The chemical problem at this site is that acidic side chains, which give up water reluctantly, lie beside aromatic ones that favor burial, and a binder has to accommodate both. The target is an ANTAR domain-containing protein from Streptomyces, and the binder is a nanobody, numbered sequentially along its chain. All the structures and binding effects described here come from computation, and none has been measured.

Target: MTDDHVHAIQSLAHELARAGDAGAAARNALTSTVDLAKNGEPDTATDDLCHVIAWFRIELTTAQRAELSRLARALGVDDLVDEAGRPTPTWPHRDEPTPGLDTGSI

Starting nanobody: QVQLVESGGGLVQPGGSLRLSCVDSRSDFIITFVNWYRQAPGKERELVAALFASGIALYADSVKGRFTISRDNAKNTVYLQMRDLKPEDTAVYYCNLRYLKSREFTPWGQGTQVTVSS

Each design is compared with the parent sequence, meaning the best one so far.

Mutating phenylalanine 52 to serine and arginine 98 to tyrosine lowers predicted affinity sharply. In CDR2, Phe52 lies against the target's His51, Val52 and Trp55, while Arg98 in CDR3 forms salt bridges to Asp47 and Asp79. The nanobody now docks differently, with Ser52 on Trp91 and Tyr98 on Pro92. Either loss could be responsible.

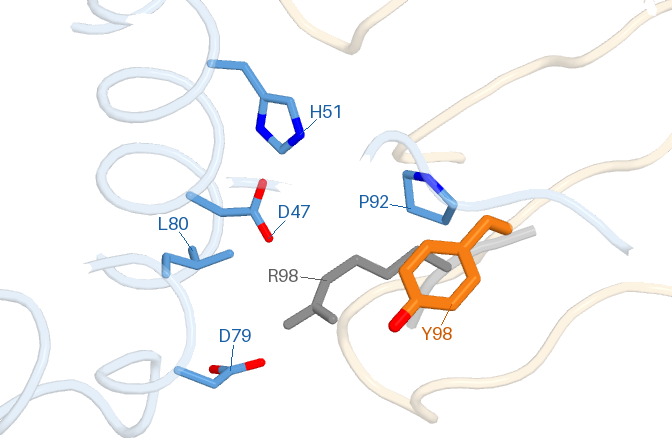
Arginine 98 to tyrosine, with the old side chain gray, the new one orange, and target residues Asp47, His51, Asp79, Leu80 and Pro92 blue. These views use one predicted model apiece and draw its polar contacts as dashes; the text goes by what most predictions agree on, which may be fewer bonds.

Serine 54 to isoleucine with leucine 58 to phenylalanine yields a looser binder in the model. Ile54 reaches the target's Ala29 and keeps its backbone hydrogen bond to Asp48, but lacks the hydroxyl that made a second one. Phe58 keeps Trp55 and trades Leu101 and Thr103 for Phe56. The pose shifts, and the binder's Phe33 leaves Trp55.

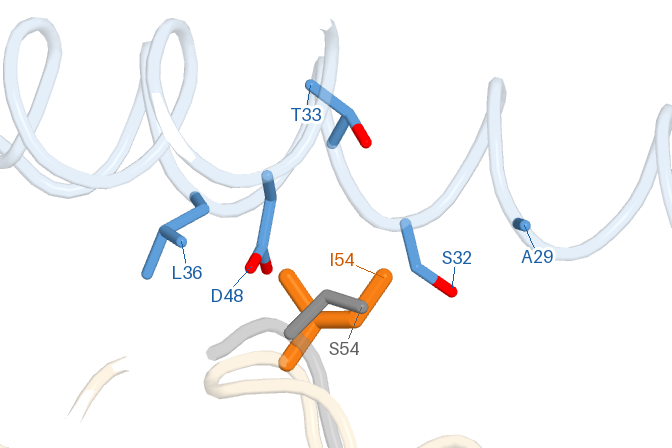
Serine 54 to isoleucine, near target Ala29, Ser32, Leu36 and Asp48.

Swapping leucine 58 to glutamine and arginine 103 to serine leaves a stronger predicted binder. Gln58 rests on the target's Trp55 and Phe56, letting go of Leu101 and Thr103, and the binder's Phe52 also reaches Phe56. Position 103 in CDR3 only grazes Asp79 before and after. Glutamine may suit an aromatic edge by packing while staying hydrated, but the two effects cannot be separated. This becomes the parent sequence.

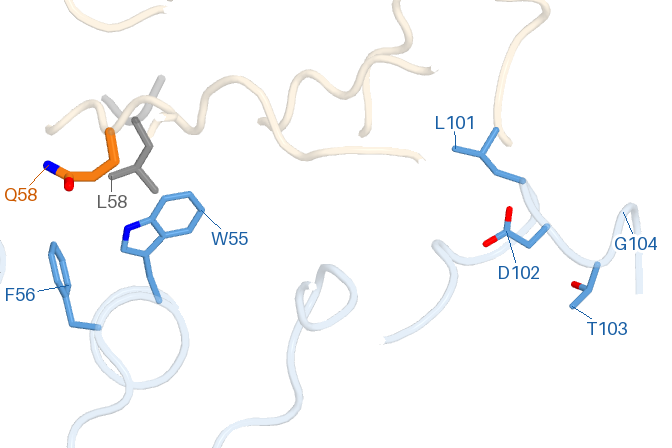
Leucine 58 to glutamine, with target Trp55, Phe56 and Leu101 through Gly104.

Arginine 98 to isoleucine plus lysine 101 to glycine greatly reduces computed affinity. No reliable pose emerges. Both CDR3 residues had formed salt bridges, Lys101 with the target's Asp43, so removing two positive charges opposite an acidic surface is a plausible cause.

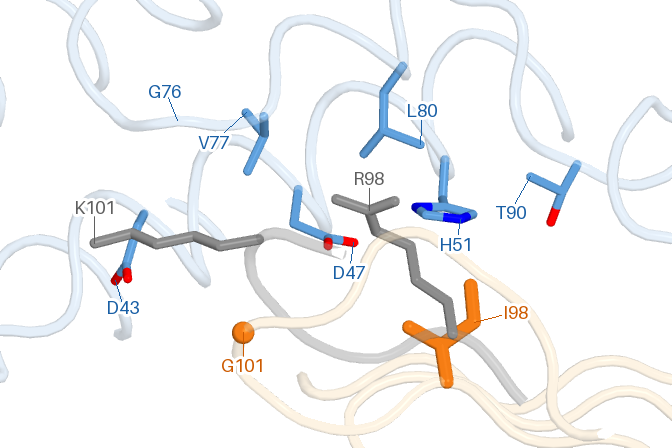
Arginine 98 to isoleucine and lysine 101 to glycine, near target Asp43, Asp47, His51 and Leu80.

Leucine 100 to lysine, on its own, gives a looser predicted binder. The leucine sits against the target's Asp43, whereas the lysine pairs with Glu41. The pose moves and the binder's Thr32 loses Asp47, so the new salt bridge apparently fails to repay what it disturbs.

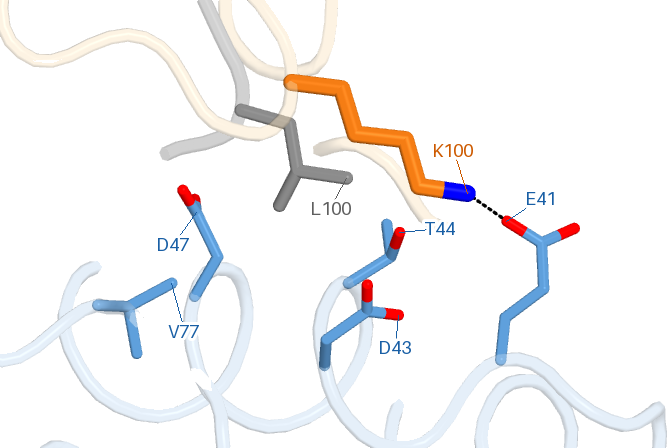
Leucine 100 to lysine, with target Glu41, Asp43 and Asp47.

Changing phenylalanine 33 to glycine leaves a much weaker binder in the prediction. This CDR1 ring lies against the target's His51 and Trp91. Glycine holds no lasting contact and the nanobody shifts, suggesting that the ring helps seat it.

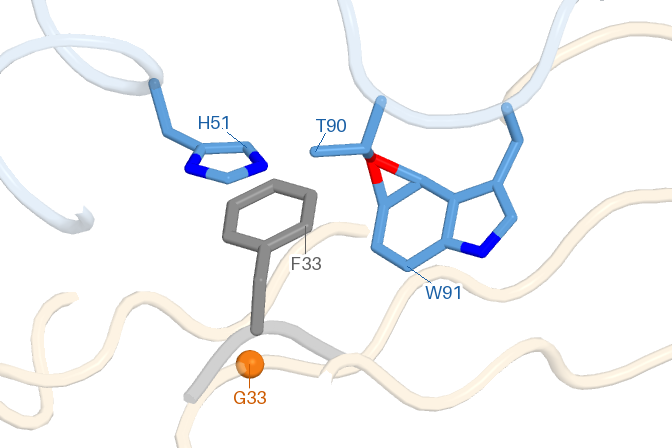
Phenylalanine 33 to glycine, beside target His51, Thr90 and Trp91.

Phenylalanine 33 to aspartate cuts predicted affinity steeply. Asp33 hydrogen-bonds to the target's His51 but brings negative charge close to Asp48, and in the altered pose the binder's Thr32 and Arg98 lose contacts with Asp47. Repulsion probably compounds the loss of the ring.

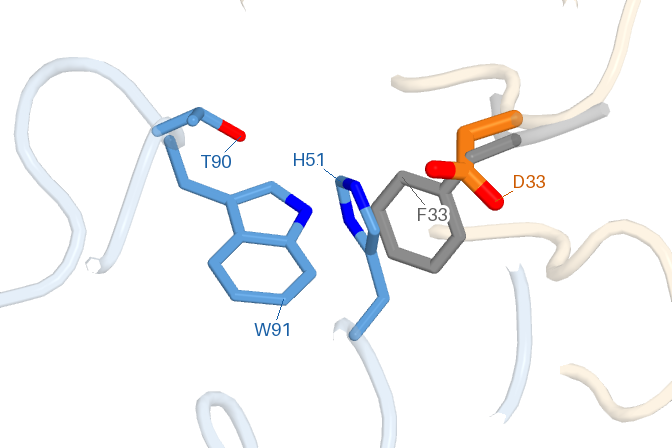
Phenylalanine 33 to aspartate, beside target His51, Thr90 and Trp91.

Phenylalanine 33 to tyrosine with glutamine 58 to tyrosine yields a far looser modelled binder. Both tyrosines keep their predecessors' partners, although the binder's Phe52 loses Phe56 and Ala53 no longer packs against Asp48. These small changes do not explain so large a drop.

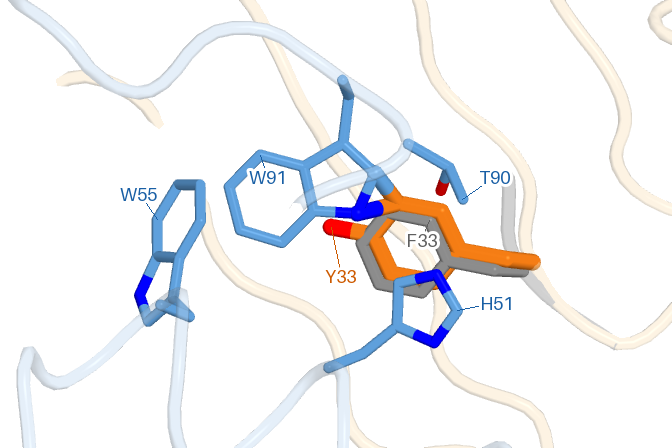
Phenylalanine 33 to tyrosine, among target His51, Trp55, Thr90 and Trp91.

Putting in threonine 32 to aspartate and alanine 53 to serine is expected to weaken binding greatly, and the complex cannot be placed with confidence. Thr32 had hydrogen-bonded to the target's Asp47, and Ala53 had nestled against Asp48. A carboxylate facing Asp47 is the natural suspect, though the serine is not tested separately.

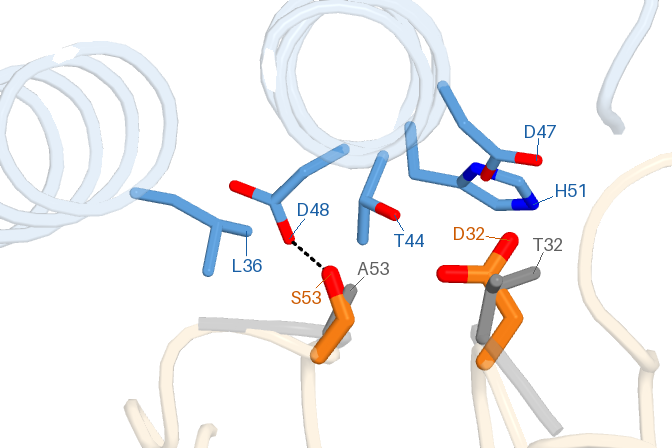
Threonine 32 to aspartate and alanine 53 to serine, near target Asp47, Asp48 and His51.

Serine 102 to threonine raises predicted affinity. Either side chain only brushes the target's Asp79. Elsewhere, framework Tyr37 gains a hydrogen bond to the backbone of Pro92, and Arg98 moves its packing from Asp47 to His51 while keeping its salt bridges. The branched residue may act indirectly, by shaping CDR3. Thr102 joins the parent sequence.

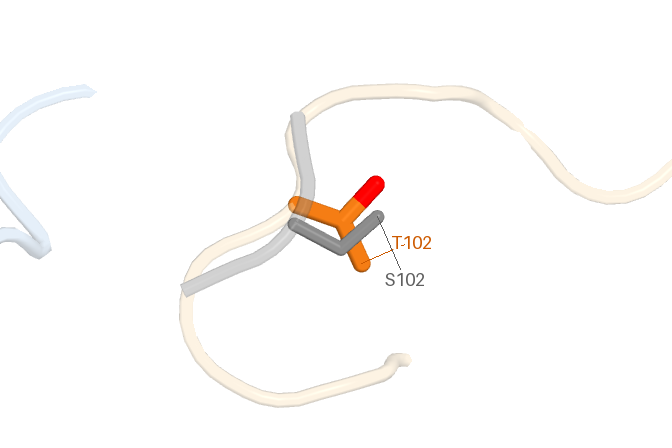
Serine 102 to threonine, with no target residue close enough to draw.

Arginine 98 to valine produces a looser binder by computation. The arginine bridges the target's Asp47 and Asp79 and leans on His51 and Leu80, while valine scarcely reaches His51 and Thr90. This single mutation suggests that the arginine's length, its charge or both are useful.

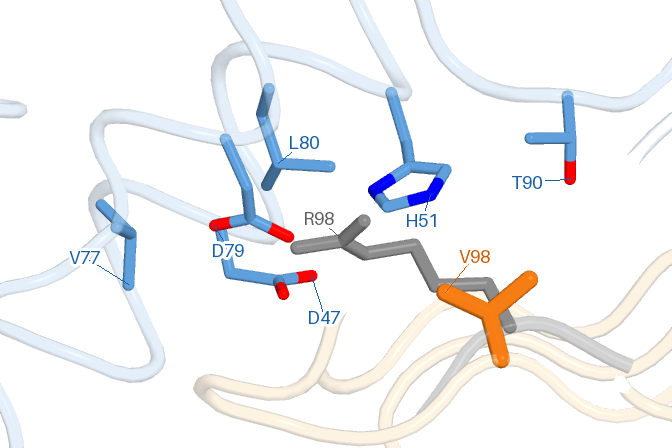
Arginine 98 to valine, with target Asp47, His51, Asp79, Leu80 and Thr90.

Swapping threonine 32 to valine and leucine 100 to phenylalanine leaves a stronger predicted binder. Val32 stays against the target's Asp47 without the hydrogen bond, and Phe100 adds Val77 to the leucine's contacts with Asp43 and Asp47. As the pose adjusts, the binder's Asn35 and Leu47 engage Trp91 and its Arg45 meets His93, while Arg98 gives up its salt bridge to Asp47. Broader packing seems to outweigh the lost polar bonds, though neither mutation can be credited alone. Both pass into the parent sequence.

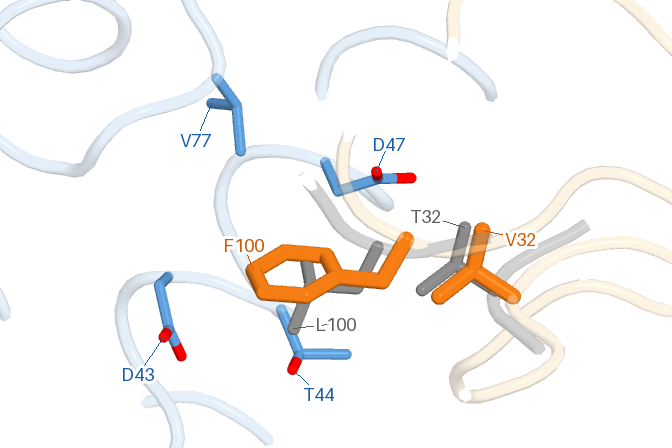
Threonine 32 to valine and leucine 100 to phenylalanine, with target Asp43, Thr44, Asp47 and Val77.

Phenylalanine 52 to methionine with threonine 102 to asparagine lowers computed affinity drastically and leaves the pose uncertain. Thr102 had only grazed the target's Leu80, whereas Phe52 covered His51, Val52 and Trp55. A flexible methionine may substitute poorly for that flat ring, but position 102 has already mattered with little contact.

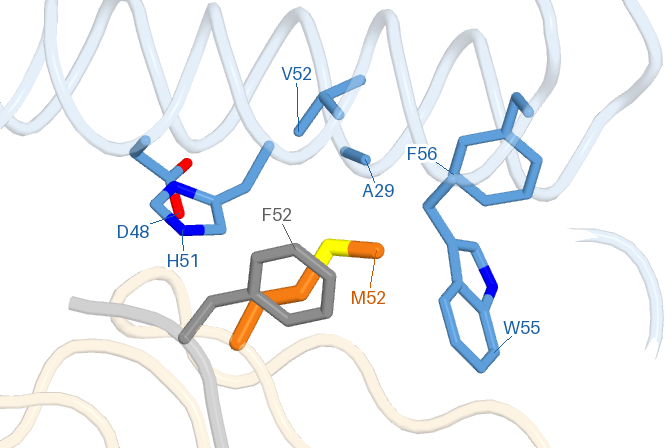
Phenylalanine 52 to methionine, near target His51, Val52, Trp55 and Phe56.

Alanine 53 to valine with serine 54 to isoleucine yields a far looser predicted binder, with no dependable pose. Both original residues hydrogen-bond through their backbones to the target's Asp48, a close approach that two branched side chains could obstruct.

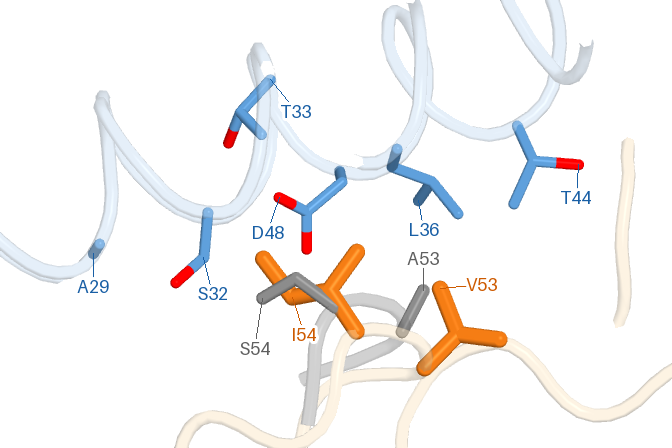
Alanine 53 to valine and serine 54 to isoleucine, overlaid on the parent's pose near target Ser32, Leu36 and Asp48.

Changing valine 32 to arginine leaves a much weaker binder in the model. Valine sits against the target's Asp47, but arginine forms no salt bridge there and merely skims Glu41 and Thr44. The binder's Phe33 also loses Trp55. Compact fit seems to matter more here than complementary charge.

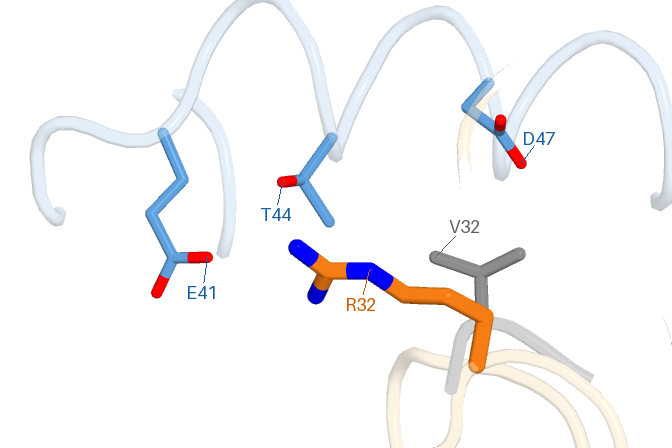
Valine 32 to arginine, with target Glu41, Thr44 and Asp47.

Serine 54 to aspartate sends predicted affinity far down, and no convincing pose is found. The serine touches the target's Ser32 and offers its backbone to Asp48, so a carboxylate here would probably repel the very group that holds this turn.

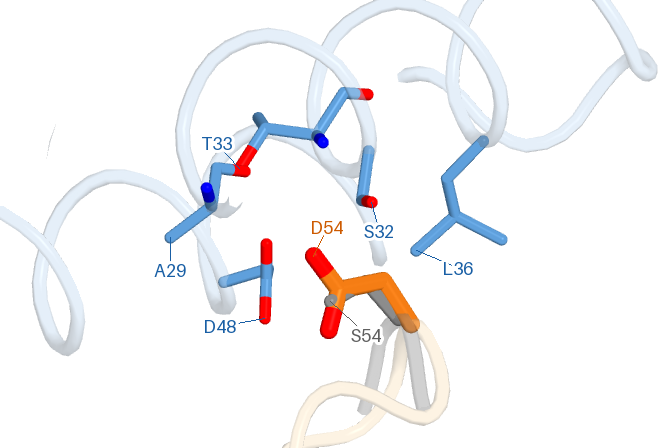
Serine 54 to aspartate, overlaid on the parent's pose near target Ser32, Leu36 and Asp48.

Phenylalanine 100 to arginine gives a far looser computed binder. The ring's contacts with the target's Asp43, Asp47 and Val77 give way to packing and a hydrogen bond at Thr44. Arg98 regains salt bridges in the shifted pose, but Val32 loses Asp47, Phe33 loses Trp55 and Tyr37 loses its bond to Pro92. As with lysine here, added charge appears to come at the expense of fit.

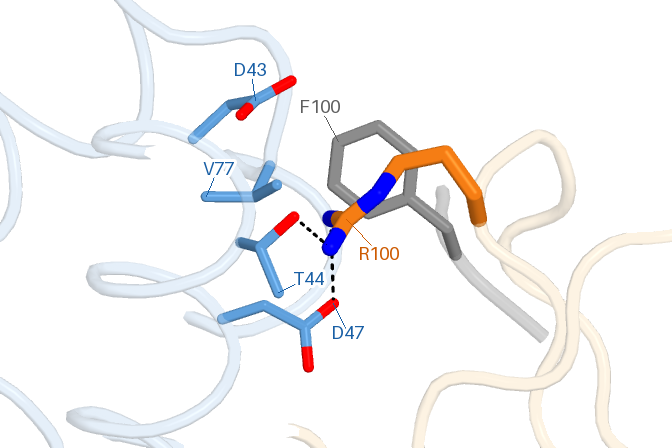
Phenylalanine 100 to arginine, with target Asp43, Thr44, Asp47 and Val77.

The best design therefore carries threonine 32 to valine, leucine 58 to glutamine, leucine 100 to phenylalanine, serine 102 to threonine and arginine 103 to serine. It is predicted to bind far better than the starting nanobody, with a confidently modelled interface.

Final nanobody: QVQLVESGGGLVQPGGSLRLSCVDSRSDFIIVFVNWYRQAPGKERELVAALFASGIAQYADSVKGRFTISRDNAKNTVYLQMRDLKPEDTAVYYCNLRYFKTSEFTPWGQGTQVTVSS

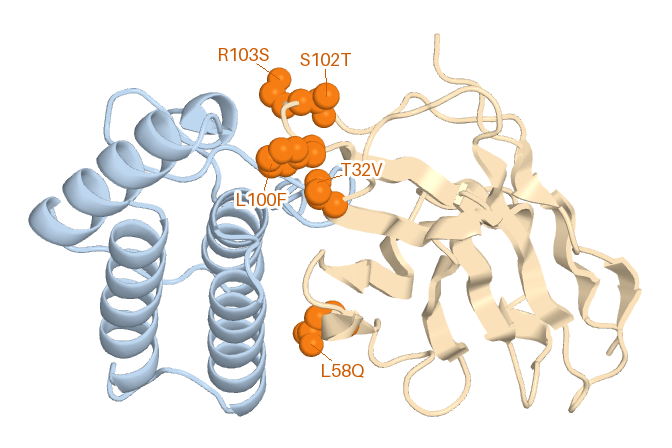
The whole final complex, with the target pale blue, the binder pale orange and the side chains that differ from the start as orange spheres.

For this target, the predictions favor phenylalanines at binder positions 33 and 52 to cover His51, Trp55 and Trp91, and small residues at 53 and 54 whose backbones can approach Asp48. Framework Tyr37, Arg45 and Leu47 hold the loop from Trp91 to Arg94. Arginine is preferred at 98, although it ends up hydrogen-bonding to His51 and lying on Pro89 instead of forming salt bridges. Threonine at 102 helps, apparently indirectly. Valine at 32, glutamine at 58 and phenylalanine at 100 are also favored, with the caveat that each arrives alongside another mutation.

The predictions argue against acidic residues near the target's Asp47 and Asp48, bulk at binder positions 53 and 54, and long positive side chains at 32 or 100. Acidic as this surface is, the models favor close packing on it over extra positive charge.